# An antibody Fv against the Bacteroides head-tail adaptor protein

A glutamate sat on one strand of the Bacteroides head-tail adaptor protein, two places from an arginine, and received hydrogen bonds from both a tyrosine and an asparagine of the starting antibody Fv. All structures and binding effects described here were computed rather than measured, and should be read as predictions.

Target: MRAGLLKETLIFEALTKEKTPSGAISKEYKEVFRCRAYRKKQSIITGDESAKEQFIGQMTVMLVRKYPQITYNCRVKWAECTWEIKMIEPRDNELTLTLKKLNT

Starting Fv: VH: QVQLVQSGAEVKKPGSSVKVSCKASGGTFSWRRFSWVRQAPGQGLEYLGYIFLIFDLDNYNEKFKGRVTITADKSTSTAYMELSSLRSEDTAVYYCARDGQKDFGIFGPLGVWGQGTMVTVSS VL: DVVMTQSPLSLPVTLGQPASISCRSSQSLEKDKGNHWLNWFQQRPGQSPRRLIYKGSNRASGVPDRFSGSGSGTDFTLKISRVEAEDVGVYYCMQGLFGLATFGQGTKLEIK

Structure prediction before any mutation:
């Protein structure tokens, strides 16, 4: 992947356990990694009513370099939105990430 | 309702190629992942690869990389698998399968299967 | 690659008795919120495979409730509470979480 094509920045967040002053455990998303990315494809997917399938959402395919920090435990901040990782596919020295926009 | 109908059985000589078709009906074609799986006689299931048209994604089992090509034609709702440089060990039933999980299809693997296509490689 | 290992590979069962098939993965199949991306397939003699269980424990449409999936992490079980004659066939576990799917070796269920 050529560096000049990596124009996007993805921020990866994961749930992190923290002990409150009272000793209780709380969980919150915190940034654990960020990297540059190439946006390959973005599509709005709607269900096919003839097949009675319901799948509505905005999906984006991103190419990133292969980093072990990128796991299914993460969600992604990009374009002032939060995205769920739907697929992580290793290929050569890259990861292909399929992201679905969360309604937040 | 979703049906996958594959092309008929084939007998091939070693060193040749085979192209199996899988026509989908009753569902959305372009945003569903289509996979190919084979089964040699008396053996288990072996995943070959997939195509996912809407995202321009495909991938292949490393064992078959360089010999297998998976394509699709949106206008006819047909996926294809071509295997080249055939050997006797490639004698198997070849299945196409589509993701079929209703609530989210991308991760509902192999929910709908074709009837299978027997490919026999013999001299 | 994720390796899927089934046991037993051959399972003779008396009609009406329970059956249990184990599957172990070489890597954890947990995605999030306790979701485990293990699938079970049934292949009756002379037929195409069909999906029985997805995401570890969810029954596919039209699958009888005598089939159940359980497990977590790397260890998973398919149970049939009362085996019927139509349950004869080969059962496969499969992961699809890490790129390309991989299958277990299969477990042949037979009526004794």
């Amino acid at each position: 992947m050529r560096a000049g094509l990596l124009k996007e920045t993805l921020i990866f967040e994961a749930l992190t356990k923290e002990k409150t002053p009272s000793g209780a455990i709380s969980k919150e998303y915190k940034e654990v990694f960020r990297c540059r990315a190439y946006r390959k494809k973005q599509s709005i997917i709607t269900g096919d009513e003839s097949a009675k399938e319901q799948f509505i959402g905005q999906m984006t395919v991103m190419l990133v370099r292969k980093y072990p920090q990128i796991t299914y435990n993460c969600r992604v901040k990009w374009a002032e939105c939060t995205w769920e990782i739907k697929m992580i596919e290793p290929r050569d020295n890259e990861l292909t990430l399929t992201l679905k926009k969360l309604n937040t | 309702q979703v049906q996958l109908v594959q092309s008929g059985a084939e007998v091939k000589k070693p060193g040749s190629s085979v192209k199996v078709s899988c026509k989908a009906s009753g569902g959305t074609f372009s945003w569903r992942r289509f996979s190919w799986v084979r089964q040699a006689p008396g053996q288990g299931l072996e995943y070959l690869g997939y195509i996912f048209l809407i995202f321009d994604l495909d991938n292949y089992n490393e064992k078959f990389k360089g010999r297998v090509t998976i394509t699709a034609d949106k206008s006819t709702s047909t996926a294809y698998m071509e295997l080249s440089s055939l050997r006797s060990e490639d004698t198997a039933v070849y299945y196409c399968a589509r993701d079929g999980q209703k609530d989210f299809g991308i991760f509902g693997p192999l929910g709908v299967w074709g009837q299978g296509t027997m490919v026999t490689v013999s001299s | 690659d994720v390796v899927m290992t089934q046991s037993p590979l051959s399972l003779p069962v008396t009609l009406g008795q329970p059956a249990s098939i184990s599957c172990r993965s070489s890597q954890s199949l947990e995605k999030d919120k306790g979701n485990h991306w293990l699938n079970w397939f049934q292949q009756r003699p002379g037929q195409s495979p069909r999906r029985l269980i997805y995401k570890g424990s969810n029954r596919a449409s039209g699958v009888p409730d005598r089939f159940s999936g359980s497990g977590s992490g790397t260890d998973f079980t398919l149970k049939i509470s009362r085996v019927e004659a139509e349950d004869v066939g080969v059962y496969y576990c499969m992961q699809g979480l890490f790129g390309l799917a991989t299958f277990g070796q299969g477990t042949k269920l037979e009526i004794k």

That glutamate was Glu89. Binder residues are always marked heavy or light, and all others belong to the target. Numbering runs sequentially along each chain and follows no antibody scheme.

## CDR-H3 and the light-chain loops

The first mutant, heavy F104H, replaced a phenylalanine that only grazed the target's Phe55. Predicted binding was essentially unaffected, and the starting Fv remained the working design. The histidine made no lasting contact, so there was probably little to lose here.

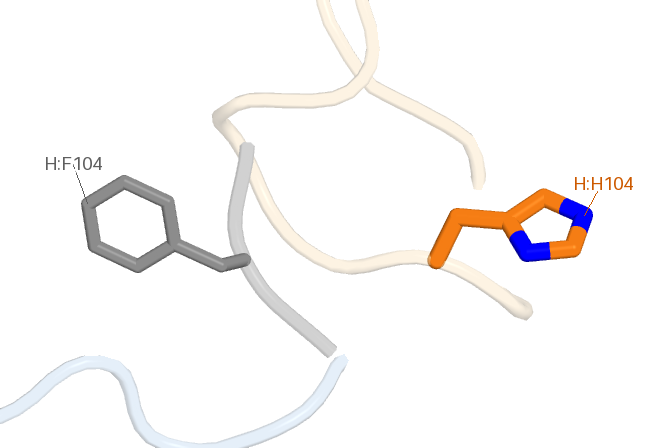
Heavy F104H, with the old side chain in gray and the new one in orange; target residues, blue in the other close-ups, are too distant to be drawn. Throughout, dashed lines are the polar contacts of just the one model drawn; a bond that most other predictions lack is treated as absent in the text.

Heavy Q101D and light W37F together changed two residues that had no stable contact with the target. This mutant was predicted to be a stronger binder and became the working design. Neither new side chain made a stable contact either, although heavy Trp31 now reached Asp48 and heavy Ile106 met the target's Phe55. The benefit may have been indirect, and neither change could be credited alone.

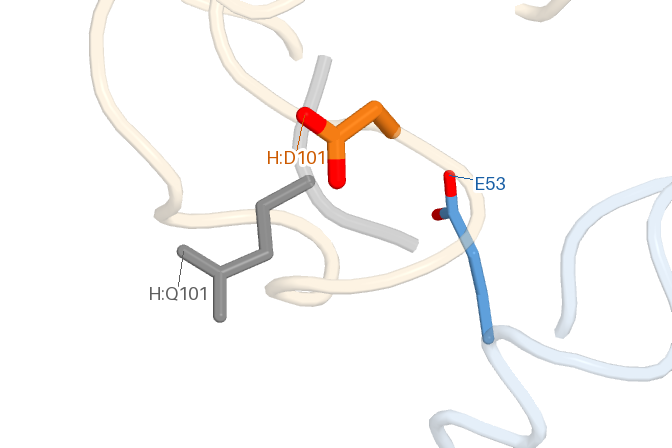
Heavy Q101D, shown with target Glu53.

Light G99K put a lysine in CDR-L3, where glycine had brushed Met87, Ile88 and Glu89. Modelled binding suffered badly. No reliable pose emerged, leaving only the inference that a long side chain fitted poorly so close to the target strand.

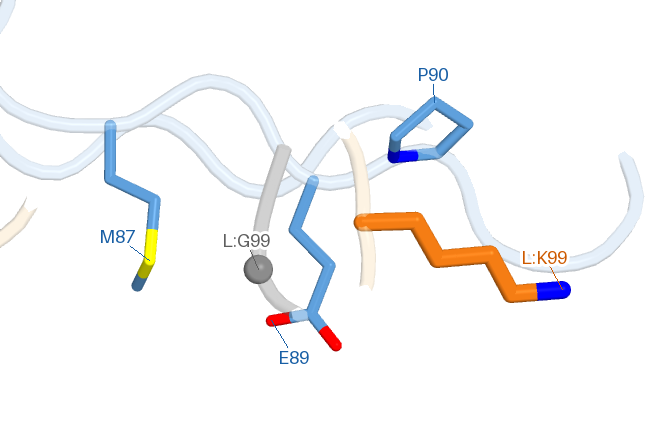
Light G99K, laid onto the earlier pose with target Met87, Glu89 and Pro90.

## CDR-H2 and the target strands

Heavy I54A and F55E replaced an isoleucine resting on Ser43 and a phenylalanine lying across Lys41, Met59 and Val61. In the predictions, this mutant looked like a long step backward. The pose shifted: the alanine's backbone hydrogen-bonded to Lys41, while the glutamate bonded to Lys40 and Thr98 and touched Val61 and Thr96. The new polar contacts probably could not repay the loss of hydrophobic packing, though the two changes were not separated.

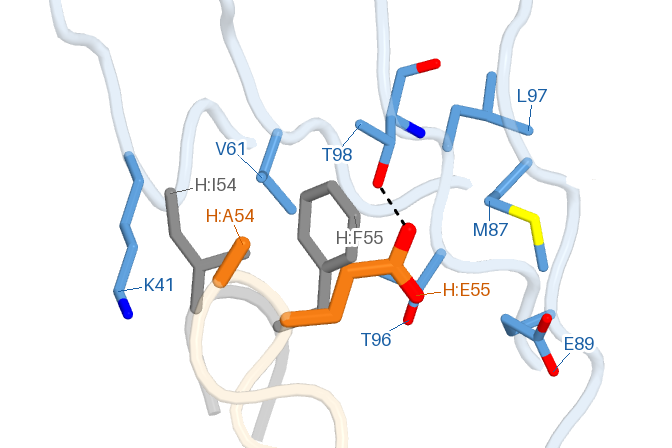
Heavy I54A and F55E, with target residues including Lys41, Val61, Thr96 and Thr98.

Heavy N59K was examined with heavy G100Y. The asparagine had hydrogen-bonded to Glu89, whereas the glycine, in CDR-H3, had no regular partner. Predicted binding was greatly diminished, and the complex could not be modelled with confidence. Losing the asparagine's bond or crowding CDR-H3 with a ring could each have been responsible.

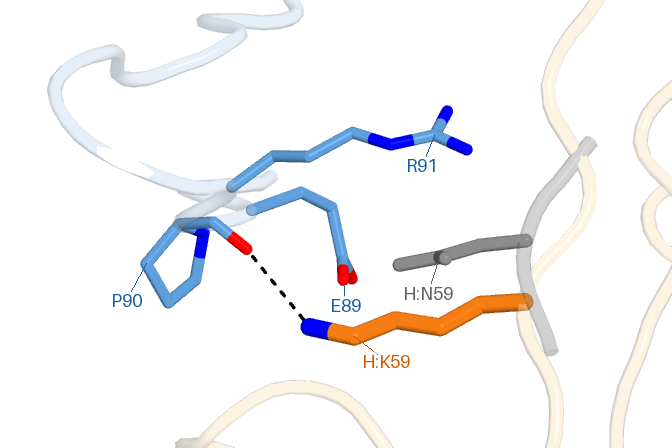
Heavy N59K, shown with target Glu89, Pro90 and Arg91.

Heavy Y50R removed a tyrosine that both lay against Glu89 and hydrogen-bonded to it. The mutant was computed to be a weaker binder than the working design. Arginine formed a salt bridge with Glu89, but the pose moved and contacts with Asp48 and Lys40 were lost. Complementary charge apparently did not substitute for the ring's fit.

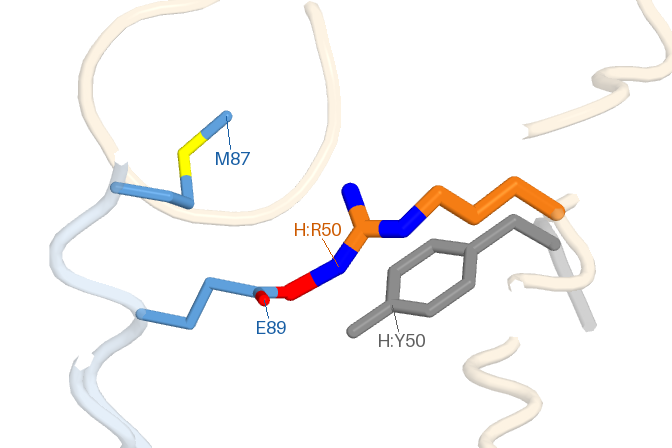
Heavy Y50R, shown with target Met87 and Glu89.

## CDR-H1 and CDR-L3 on the flanks

Heavy W31N changed a tryptophan that had covered Ile45, Gly47 and Asp48. Predicted binding improved, and the change was carried forward. The asparagine still touched Ile45 and added a hydrogen bond to Thr46, while heavy Thr28, Arg32 and Tyr50 gained bonds to Asp48, Thr46 and Arg91, respectively. A small polar residue may have let CDR-H1 settle where the target strand ran into a loop.

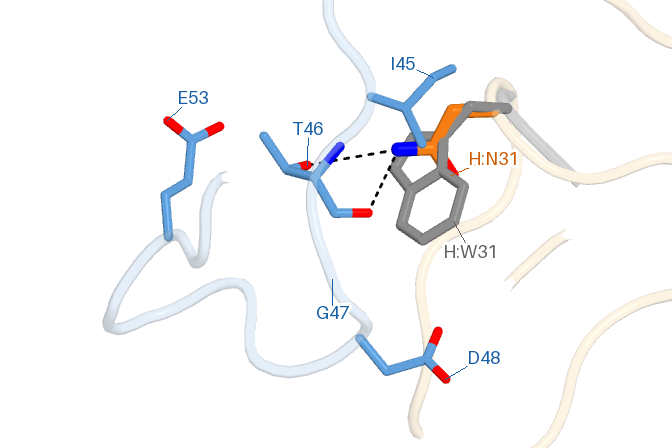
Heavy W31N, with target Ile45, Thr46, Gly47, Asp48 and Glu53.

Light G99M replaced the CDR-L3 glycine, which now only skimmed Ile88. As modelled, the mutant looked like a step backward. Methionine packed against Met87 and Glu89 and bonded to the latter through its backbone, but heavy Tyr50 lost its packing on Glu89 and its bond to Arg91. Like lysine before it, the added side chain probably crowded this part of the site.

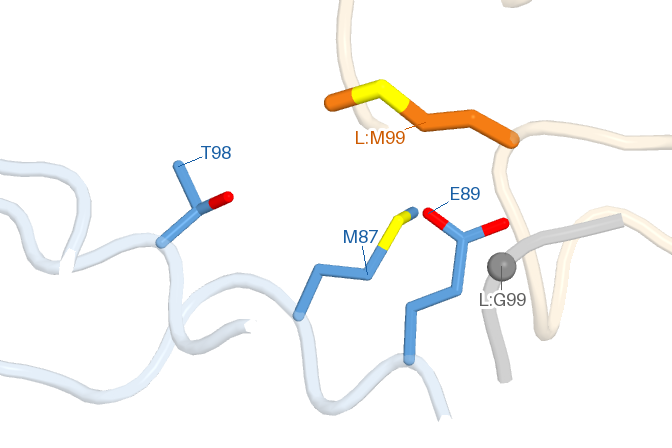
Light G99M, shown with target Met87, Glu89 and Thr98.

Heavy T28E and R32S were examined together. The threonine had held Asp48 through backbone and side-chain hydrogen bonds, and the arginine had bonded to the backbone of Thr46. The pair diminished computed binding. Neither replacement kept a steady contact, and heavy Arg98 lost its salt bridge with Asp48. Removing hydrogen-bond donors and adding negative charge likely suited this acidic loop poorly, though each change's share was unknown.

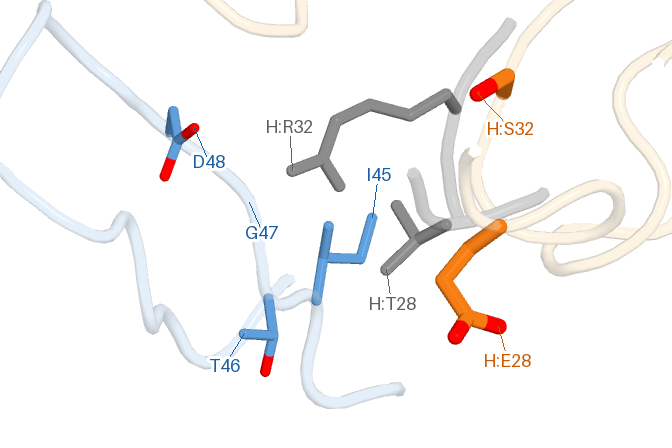
Heavy T28E and R32S, with target Ile45 through Asp48.

## Charged residues across the site

Heavy L57D replaced a leucine nestled among Lys40, Val61 and Thr96. The mutant was predicted to be a far weaker binder. Aspartate made salt bridges with Lys40 and Arg91, but the leucine's packing disappeared, as did the bond from heavy Asn59 to Glu89. Stripping water from a carboxylate beside Val61 probably cost more than the salt bridges returned.

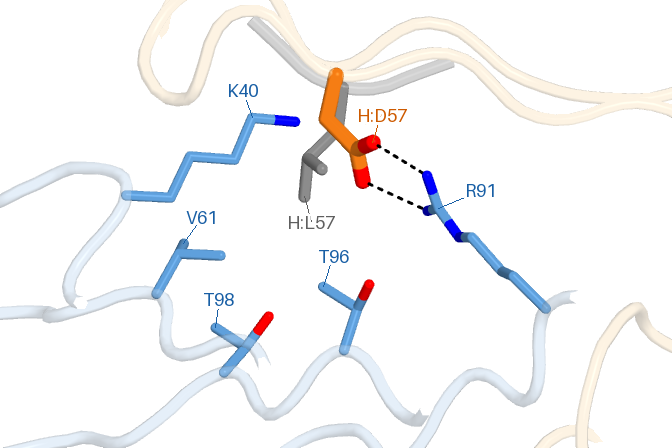
Heavy L57D, with target Lys40, Val61, Arg91, Thr96 and Thr98.

Heavy Y50R was tried again, now that the tyrosine bonded to Arg91 as well as Glu89. Predicted binding suffered. The arginine again paired with Glu89, while heavy Asn59 lost its hold on Glu89 and Arg91. A tyrosine hydroxyl can both donate and accept hydrogen bonds, which may explain why it served these oppositely charged neighbours better.

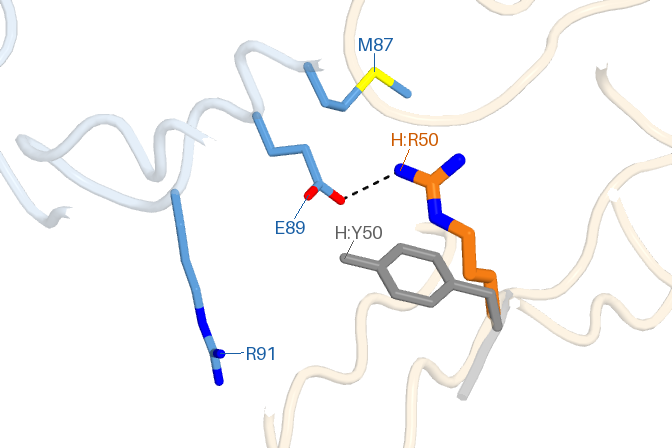
Heavy Y50R, shown with target Met87, Glu89 and Arg91.

Light K31D reversed the charge of a lysine that touched Tyr72, formed a salt bridge with Glu84 and bonded to the backbone of Ile85. Honestly, the prediction looked like a wash, and the change was not kept. Aspartate retained only the Tyr72 contact, while heavy Asp58 gained a salt bridge with Arg91. The lysine's polar contacts were perhaps worth little, or were offset elsewhere.

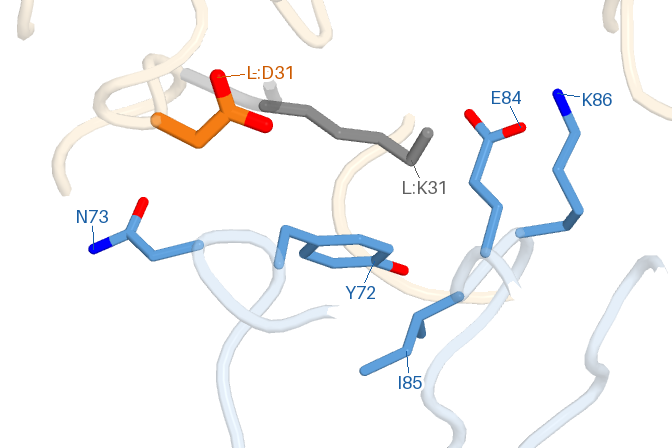
Light K31D, with target Tyr72, Asn73, Glu84, Ile85 and Lys86.

Heavy T28I and I54Y changed the threonine bonded to Asp48 and the isoleucine lying on Ser43. Modelled binding was sharply diminished. The tyrosine hydrogen-bonded to Ser43 and, through its backbone, to Lys41, but heavy Ile28 merely grazed Thr46 and Glu49, and heavy Arg98 again let go of Asp48. Losing the grip on Asp48 was a plausible cause, although the bulkier tyrosine could also have contributed.

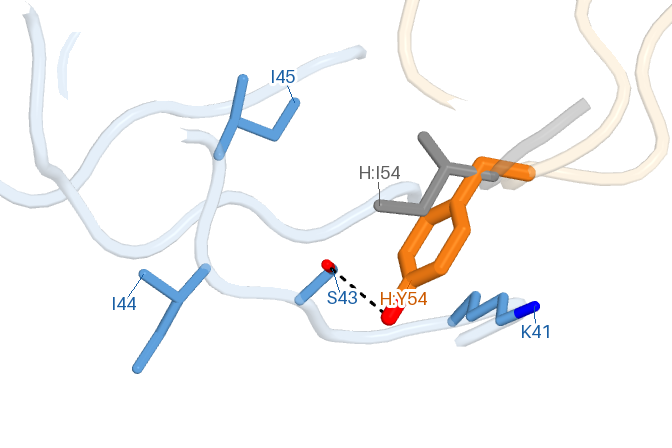
Heavy I54Y, with target Lys41, Ser43, Ile44 and Ile45.

Heavy N59R replaced the asparagine that bonded to Glu89 and leaned on Arg91. This mutant was predicted to bind more weakly than the working design. Arginine gained a salt bridge with Glu89 and a hydrogen bond to Thr96, but sat close to Arg91, which lost its bonds to heavy Tyr50 and heavy Asp58. Repulsion between the two arginines likely outweighed the gains, and a similar conflict may have affected the earlier lysine here.

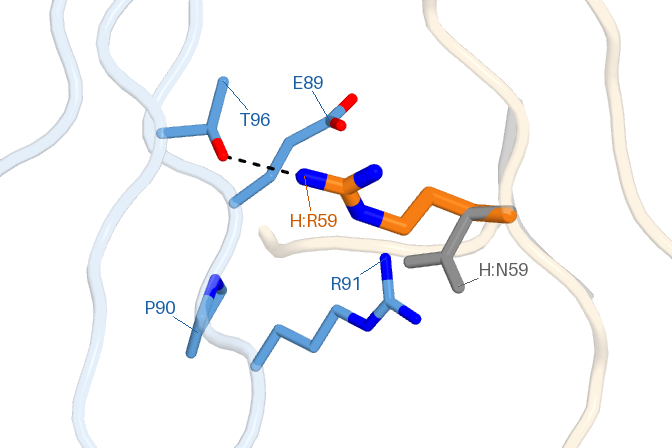
Heavy N59R, with target Glu89, Pro90, Arg91 and Thr96.

## Around Pro90 and the Asp48 loop

Light F98Q changed a CDR-L3 phenylalanine that rested against Tyr72. Computed binding improved, and the mutant became the working design. Glutamine lay against Pro90 instead, heavy Ile106 and Phe107 gained packing on Met59 and Met87, respectively, and heavy Asp56 switched its salt bridge from Lys41 to Lys40. Replacing the rigid ring with a flexible side chain may have let the heavy chain sit more snugly.

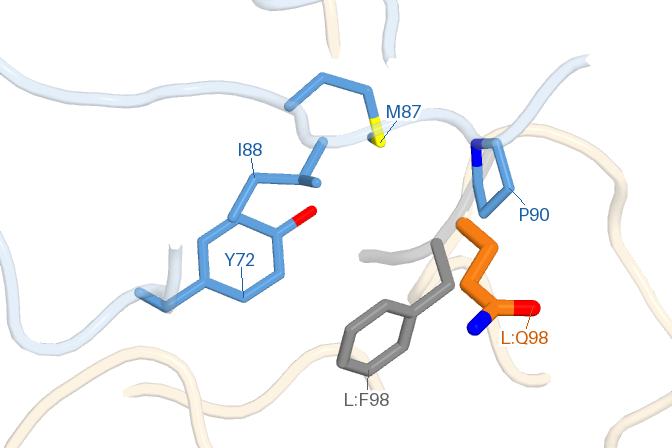
Light F98Q, with target Tyr72, Met87, Ile88 and Pro90.

Heavy D101R and F104Y both fell in CDR-H3. By now the aspartate touched Asp48 and bonded to its backbone despite their like charges, and the phenylalanine lay on Ile56. In the predictions the mutant looked like an even trade, and it was set aside. Arginine still touched Asp48 but formed no salt bridge, and tyrosine had no consistent contact. Relief of repulsion may have balanced the lost interactions.

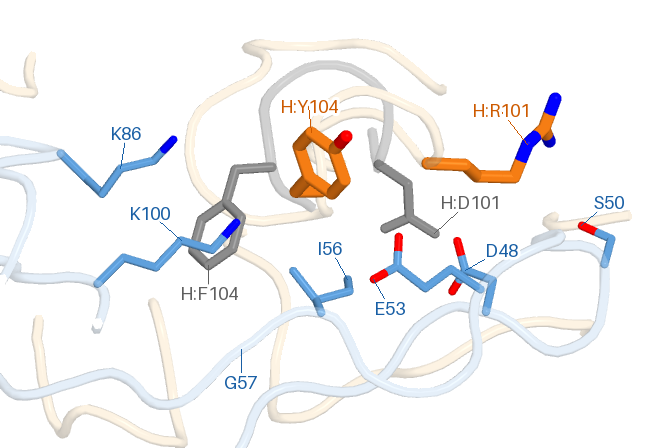
Heavy D101R and F104Y, with target residues including Asp48, Glu53 and Ile56.

Light Q98K was examined at the glutamine now lying against Pro90. Predicted binding was about the same, so glutamine stayed. Lysine made the same contact, suggesting that a flexible chain mattered more here than the charge at its tip.

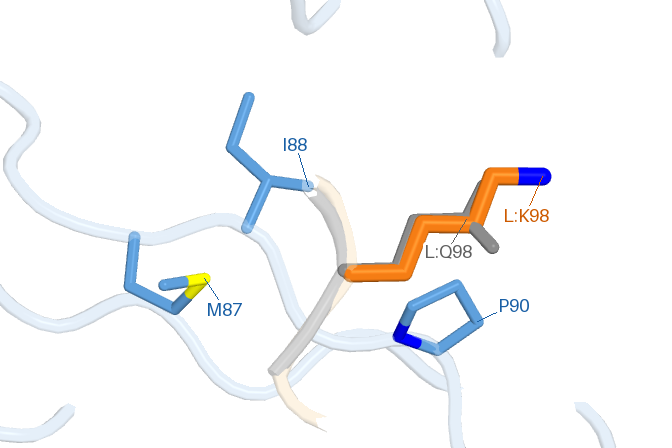
Light Q98K, shown with target Met87, Ile88 and Pro90.

Heavy G27K and D101Y replaced a glycine that scarcely reached Asp48 and the aspartate bonded to that residue's backbone. The mutant was modelled as an equally effective binder and was not adopted. The lysine's backbone bonded to Glu49, and the tyrosine spread over Gly47, Asp48 and Ile56. Meanwhile, heavy Thr28 lost its backbone bond to Asp48, and heavy Ile54 and Ile106 came away from Ile45, so gains and losses apparently cancelled.

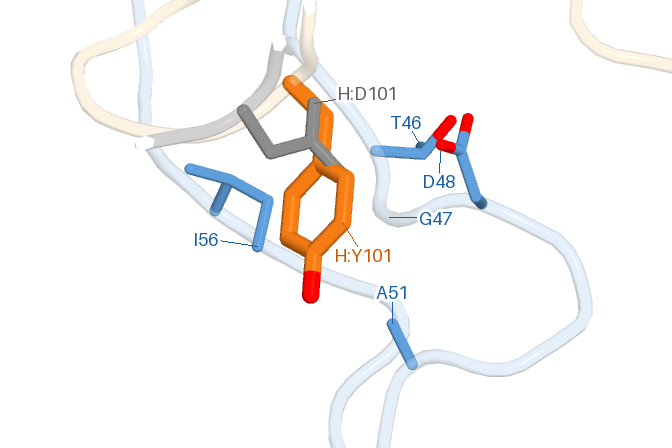
Heavy D101Y, with target Thr46, Gly47, Asp48, Ala51 and Ile56.

## The whole interface

The best design of the series carried heavy W31N and Q101D with light W37F and F98Q. It was predicted to bind far better than the starting Fv, and its interface was modelled with confidence.

Final Fv: VH: QVQLVQSGAEVKKPGSSVKVSCKASGGTFSNRRFSWVRQAPGQGLEYLGYIFLIFDLDNYNEKFKGRVTITADKSTSTAYMELSSLRSEDTAVYYCARDGDKDFGIFGPLGVWGQGTMVTVSS VL: DVVMTQSPLSLPVTLGQPASISCRSSQSLEKDKGNHFLNWFQQRPGQSPRRLIYKGSNRASGVPDRFSGSGSGTDFTLKISRVEAEDVGVYYCMQGLQGLATFGQGTKLEIK

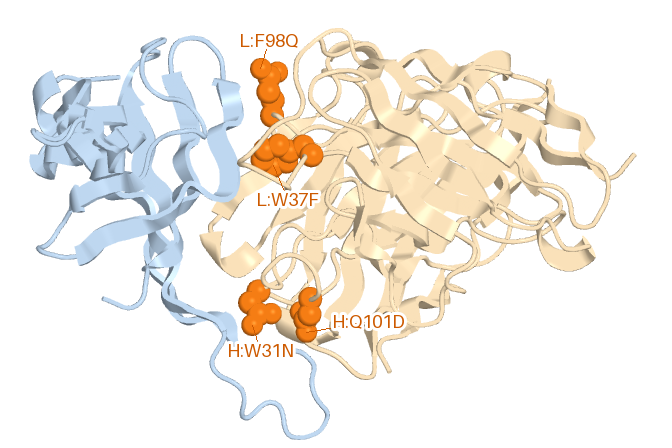
The final complex, with the target in pale blue, the binder in pale orange and the side chains that differ from the start as orange spheres.

The predictions favored a hydrophobic CDR-H2, with heavy Ile54, Phe55 and Leu57 covering the strand surface around Ile45, Met59 and Val61. At Glu89 and Arg91 they favored neutral hydrogen-bonding side chains, supplied by heavy Tyr50 and Asn59. The loop around Asp48 was best served by a small polar residue at heavy 31 and by bonds from heavy Thr28 and Arg32, although those two, like heavy Ile54 and Phe55, were only changed in double mutants. CDR-L3 did best with glutamine or lysine at light 98 and glycine at light 99. Light 31 and heavy 27, 101 and 104 appeared more tolerant.

The changes to avoid were acids in the hydrophobic patch, positive charges at heavy 50 or 59, long side chains at light 99, and any that stripped CDR-H1 of its bonds to Asp48. On this target, a new salt bridge was not enough to improve predicted binding when it displaced close packing or a well-placed hydrogen bond.